How does a small protein grip a patch where greasy side chains lie among charged ones? Covering nonpolar surface is generally favorable, but any charge buried along with it loses water and needs a partner in return. This site on a Ni,Fe-hydrogenase maturation factor from Frankiaceae poses that problem to a 64-residue helical minibinder. Every structure and every effect on binding described here comes from computer prediction rather than measurement.

The target sequence is: MCDPLPDSPHRTRLTVIGIGNPYRHDDAVGLAVARQLCCTLPAGVDVLEGAGEPTGLFAAWEGADAVWIIDAAHSAAPPGTVHRIPANERTLPADLVGPSTHALGLADTIEISRTLGWLPRHLVIYAICGHTFSAGLGLDPEVAAAARNVAAAIRAETAIYAAREPDDAAREPTISADRRQPR

The starting binder is: PPKPMVKSQFFAKLAAAEGSEEGMRAVFDELREDIRAITRWGRARGMSEAEIHALIVREFADPQ

The predicted pose of the binder on its target:
Amino acid sequence: MCDPLPDSPHRTRLTVIGIGNPYRHDDAVGLAVARQLCCTLPAGVDVLEGAGEPTGLFAAWEGADAVWIIDAAHSAAPPGTVHRIPANERTLPADLVGPSTHALGLADTIEISRTLGWLPRHLVIYAICGHTFSAGLGLDPEVAAAARNVAAAIRAETAIYAAREPDDAAREPTISADRRQPR
Amino acid sequence: PPKPMVKSQFFAKLAAAEGSEEGMRAVFDELREDIRAITRWGRARGMSEAEIHALIVREFADPQ
């Protein structure tokens, strides 16, 4: 295991996790997003791939300030439908968890982490609805297009978080200050 | 207050159950029941949800 970092500077740690099985068509979509993002994000953003096992998830977000997770959804929505779930603020919808083993493990891991105070301050799940989950390679065209859109969204969101200074002073609930353009 | 498994025990049980969906779920279910027991105990004593949360976190931590 890596030793803990002994430095004093507060650094925003951002982690992007693509979940999937590369040999099950659309179940590879989370991995595809992670691969599109690899080496294109600012310093301090880790991009990881995995199968969604709980122990790996706990390890991945331990000490992270913000986490984005991308996984396939087994839902009735059209292929390529994207659900963005701010999971630190709300429970994953039951209809998106589906019967898949790694989606169930993800939901359990999130809810236990919420209860124990282990969730990062920012946790977003991008669930991309797939169509084909049989053995084989390649994403359906609508799923591949969704992966590109999600990668772009995560790139934008991580750029915002990578630019912020660590500051745990209370933030105004109404962000009406000069953060926005003229109102 | 009821005593839950501690963090090191939880991870040890997860490691032992790796590769078994039923085993992994059983470990999560056991921890959930531990948390429910503390929550029931705290509510019966009029503790706020924030106080109960703090108690759960403290009791789950490994002893020093």

Each mutant is made from and compared with the reference, the best design so far, which is initially the starting binder.

What does F11L do in the binder's first helix?

This replacement is predicted to be helpful, and the mutant becomes the reference. Phenylalanine and leucine both rest against target F58, so the contacts alone do not explain the gain. Perhaps the smaller side chain fits more comfortably against that ring.

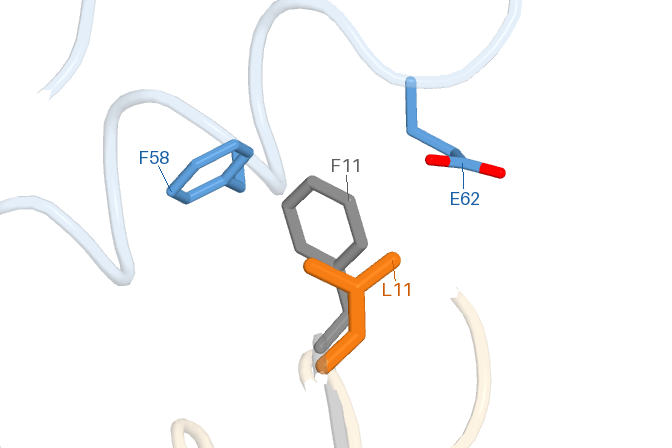
F11L beside target F58 and E62, with the old binder laid onto the new pose, the old side chain gray, the new one orange and target residues blue. Here and below, any dashes link polar atoms that lie close in one sampled model; only those that persist from model to model count as bonds in the text.

How does K7V fare in the same helix?

It is expected to hurt, so lysine stays. Valine still meets target W118, but although contacts form elsewhere, binder L31 loses target L116 and binder I35 loses target I112. A short, branched side chain may seat the binder differently from a long, flexible one.

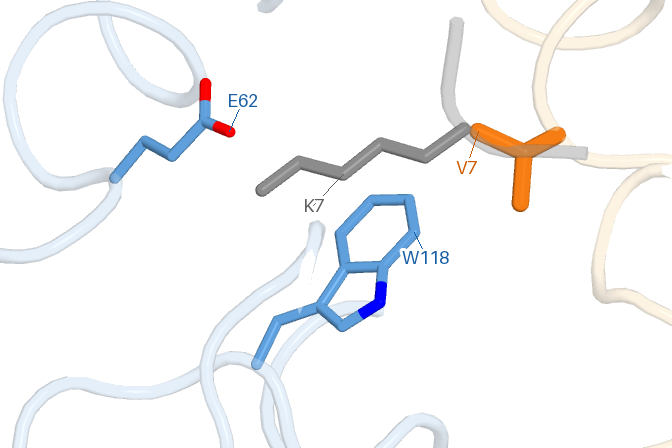
K7V with target E62 and W118.

What happens with F10L, also in helix 1?

The mutant is expected to be a weaker binder and is set aside. Binder F10 spans target F58 and W118, whereas leucine reaches only W118. The broad ring probably serves to bridge these aromatic side chains.

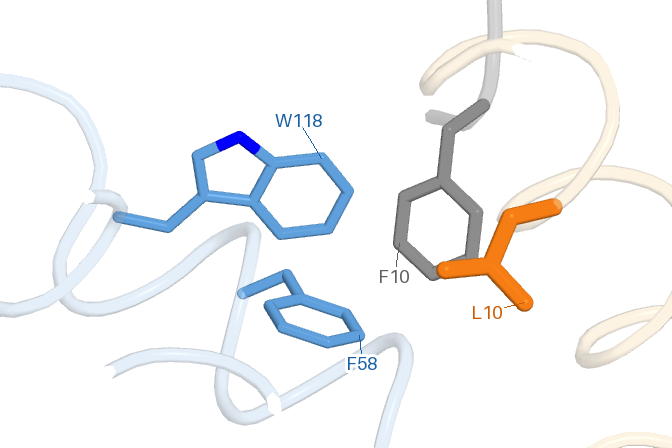
F10L with target F58 and W118.

What is the effect of F28N in the binder's second helix?

It is predicted to be very harmful, and phenylalanine is retained. Binder F28 lies against the nonpolar target residues P54, L104 and I112. With asparagine, the binder cannot be placed reliably on the target, so its new contacts are unknown. A small polar amide is presumably a poor cover for this greasy surface.

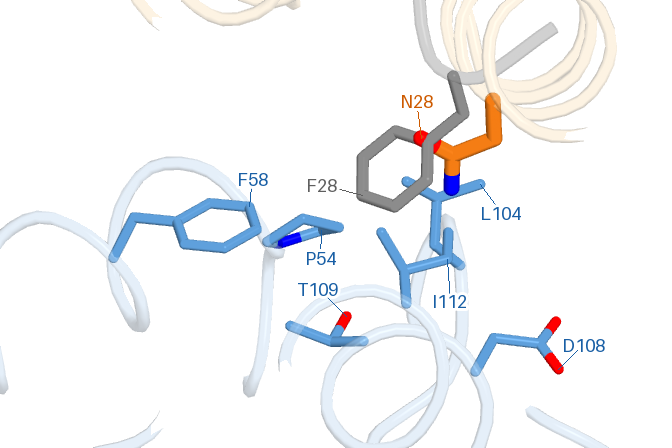
F28N amid target P54, F58, L104, D108, T109 and I112.

And R36D, farther along helix 2?

This charge reversal is expected to help, and it joins F11L in the reference. Neither side chain keeps a consistent contact with the target, although binder R32, a turn away, now leans on target I112. The benefit may be indirect, arising from altered charge around R32.

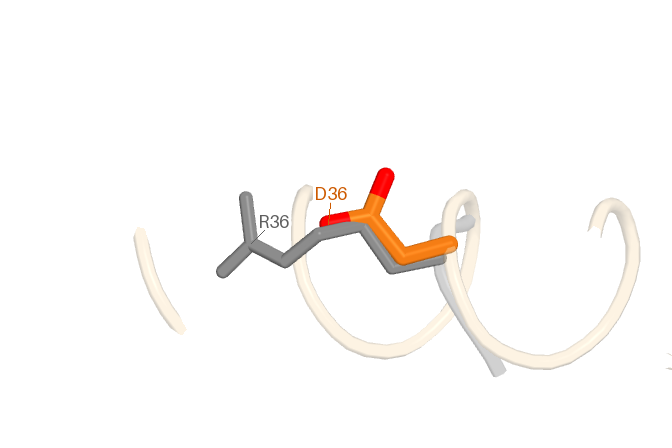
R36D, with no target residue near enough to be drawn.

What comes of M24T, early in that helix?

The replacement is predicted to be harmless but brings no clear gain, so the reference keeps methionine. Both side chains sit against target P54, which suggests that this contact does not need methionine's length.

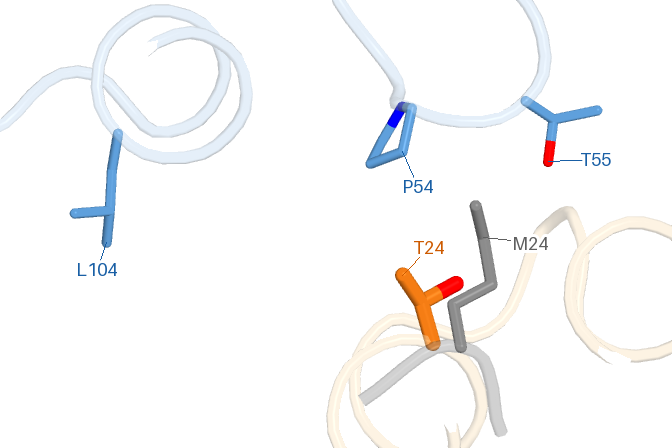
M24T near target P54, T55 and L104.

How does the binder's third helix respond to H53Y?

A weaker binder is expected, and histidine stays. Binder H53 makes a hydrogen bond to the backbone of target T115, which tyrosine gives up to lie against target G117. Binder R32 and I35 also lose target I112. The larger ring may shift the interface at a cost that new contacts elsewhere do not repay.

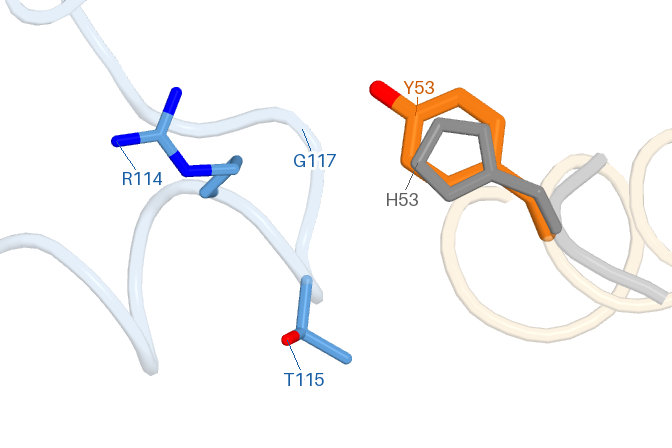
H53Y by target R114, T115 and G117, with the old binder laid onto the new pose.

What about E18S, in the loop after the binder's first helix?

Serine is predicted to be helpful and is carried forward with F11L and R36D. The glutamate has no lasting target contact, while serine grazes target E53 and T55. Elsewhere, binder R32 trades its contact with target I112 for a salt bridge to target D108, a pairing also seen in the starting design. Removing a negative charge near target E53 plausibly eases repulsion.

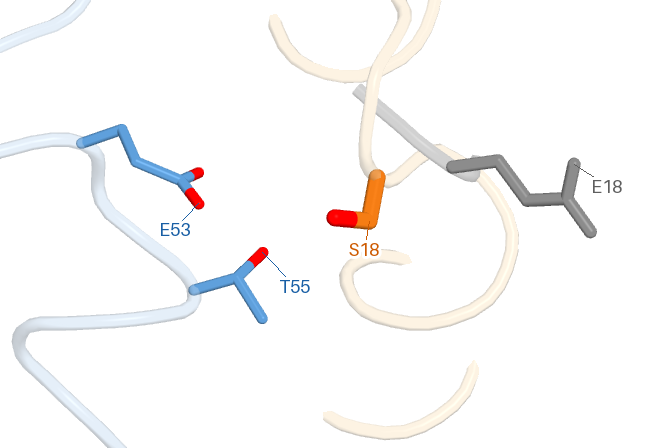
E18S beside target E53 and T55.

What does A61L do in the binder's C-terminal loop?

It is expected to hurt badly and is not kept. Alanine makes no regular contact with the target, and leucine only brushes target L116 and G117. Some contacts appear elsewhere, but binder L14, L31 and I56 lose target P54, W118 and L116, respectively. Extra bulk at this edge may disturb the fit across the site.

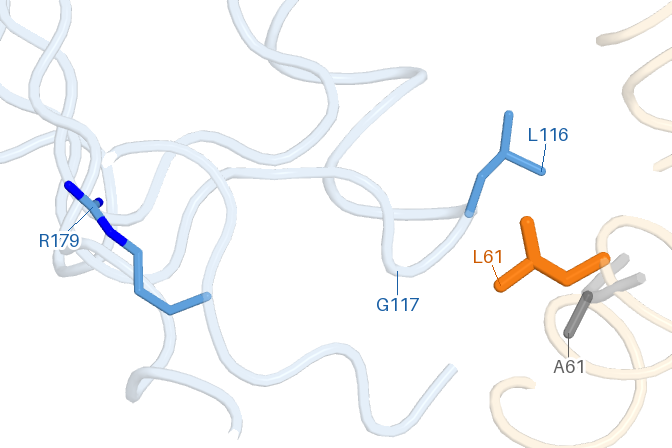
A61L near target L116, G117 and R179.

How does K7R, in helix 1, compare with the reference?

This mutant is expected to be a much weaker binder, so the reference stands. Arginine preserves the contact with target W118 and adds a salt bridge to target E62. However, binder L14, L31 and I56 lose the same partners as in A61L, suggesting that the new ion pair comes at the expense of nonpolar packing.

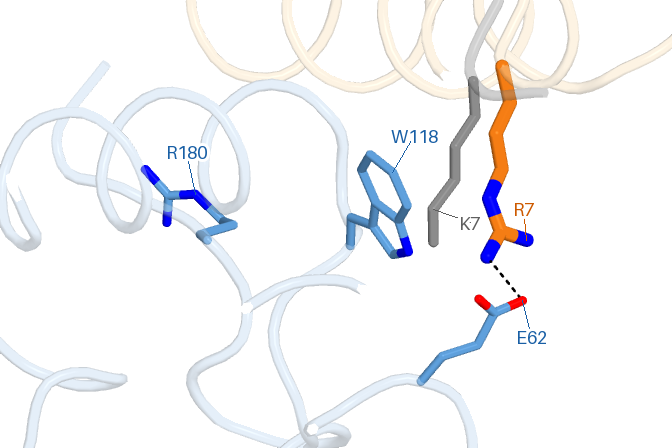
K7R with target E62, W118 and R180.

What if the charge there is reversed, as in K7E?

That is predicted to be very harmful too, and lysine remains. Glutamate still rests on target W118, but binder L14, L31 and I35 lose target P54, W118 and I112, respectively. Repulsion from target E62 may contribute, though charge cannot explain the arginine result. Since valine, arginine and glutamate all disrupt contacts elsewhere, lysine's particular shape and charge may together suit the overall fit.

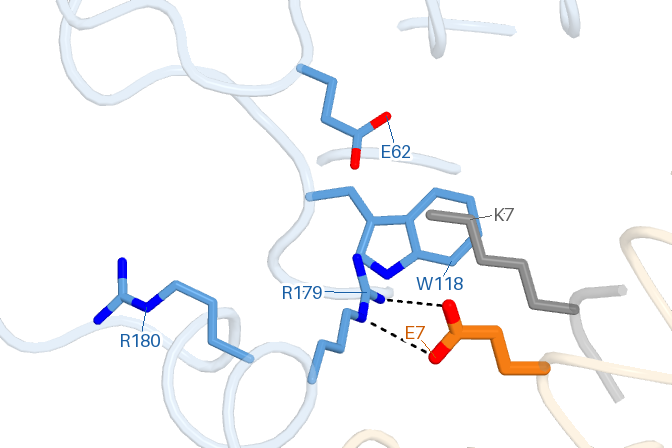
K7E among target E62, W118, R179 and R180.

Where does E21D, at the start of helix 2, leave the design?

Predicted binding is essentially unchanged, and the replacement is not adopted. Glutamate skims target A103 and L104, while the shorter aspartate skims target H102 and A103. Such glancing contact with this target loop probably contributes little either way.

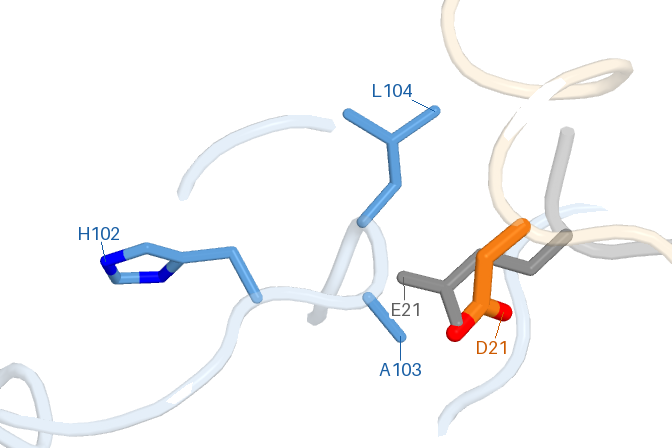
E21D next to target H102, A103 and L104.

What follows from L14S in helix 1?

It is expected to hurt, so leucine is kept. Binder L14 covers target P54 and F58, and the serine mutant exchanges those contacts for a backbone hydrogen bond with target T55. That bond apparently does not compensate for uncovering the nonpolar rings.

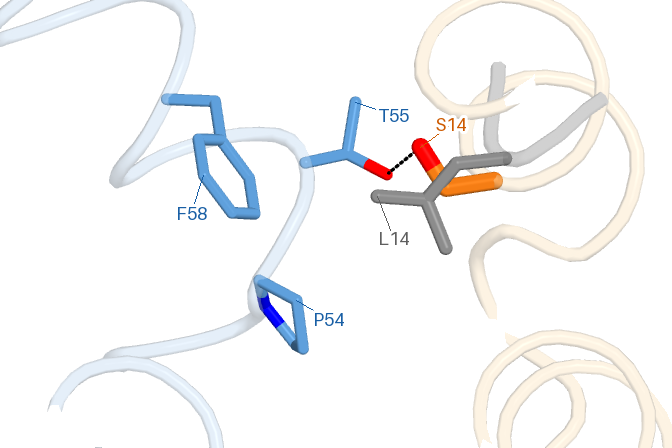
L14S with target P54, T55 and F58.

How does F28L play out in helix 2?

A far weaker binder is expected, and the reference is unchanged. Binder F28 reaches target P54, L104, D108 and I112, whereas leucine meets only A103 and L104. Binder L31 also loses target W118, and binder I35 loses target I112. Taken with F28N, this suggests that the position needs the ring's size and shape as well as its nonpolar character.

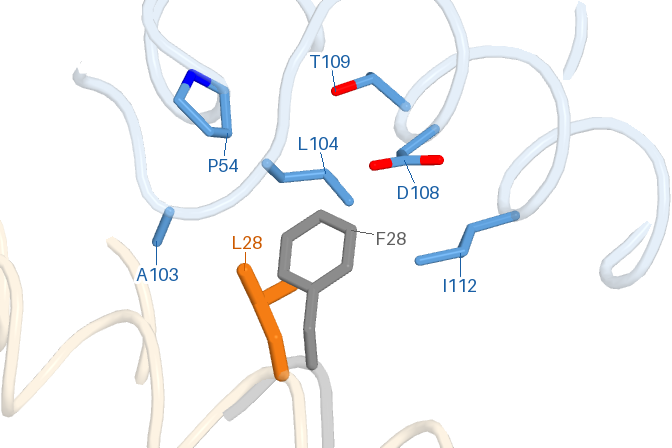
F28L amid target P54, A103, L104, D108, T109 and I112.

What does V57W bring to helix 3?

This replacement is predicted to be harmful and is left out. Valine lightly touches target T115, L116 and G117, while tryptophan presses against L116, G117 and W118. Despite this and other added contacts, binder L14, L31 and I35 lose target P54, W118 and I112, respectively. The bulky ring may win local contact by displacing the rest of the binding face.

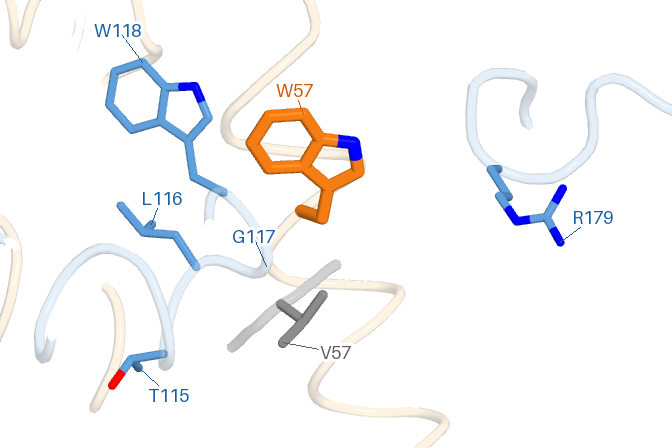
V57W by target T115, L116, G117, W118 and R179.

Which design comes out best overall?

The binder carrying F11L, R36D and E18S is expected to be much stronger than the starting one, and its interface is modelled with confidence.

Its sequence is: PPKPMVKSQFLAKLAAASGSEEGMRAVFDELREDIDAITRWGRARGMSEAEIHALIVREFADPQ

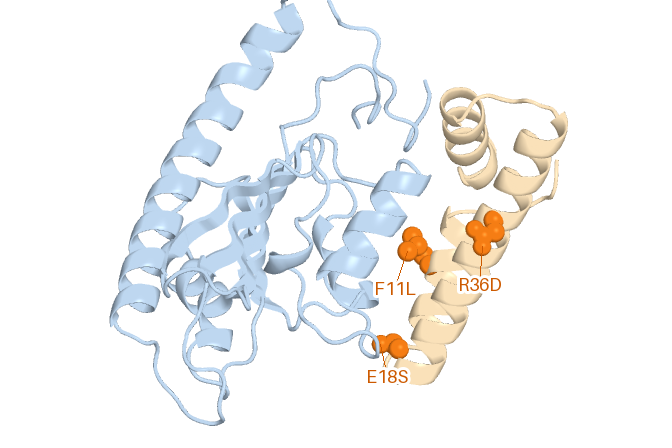
The whole final complex, with the target pale blue, the binder pale orange and the side chains from F11L, R36D and E18S as orange spheres.

What does this target want from a binder?

The predictions favor a broad, closely fitted nonpolar face. Binder F28 supplies a ring over target P54, L104 and I112, and binder F10 supplies another across target F58 and W118. Leucine suits binder positions 11 and 14, both against target F58. Binder L31, I35, I56 and F60 cover the target stretch from I112 to W118, and binder R32 pairs with target D108, although these positions are not varied here.

Around that face, the predictions favor lysine at binder position 7 against target W118, histidine at binder position 53 beside target T115, and the binder's S18 and D36. Binder positions 21 and 24 tolerate the replacements tried. The changes to avoid are shrinking the binder's F10, L14 or F28, exchanging its K7 for valine, arginine or glutamate, and adding bulk at its positions 53, 57 or 61. In these models, a new salt bridge or hydrogen bond appears to be worth less than keeping the nonpolar face in place.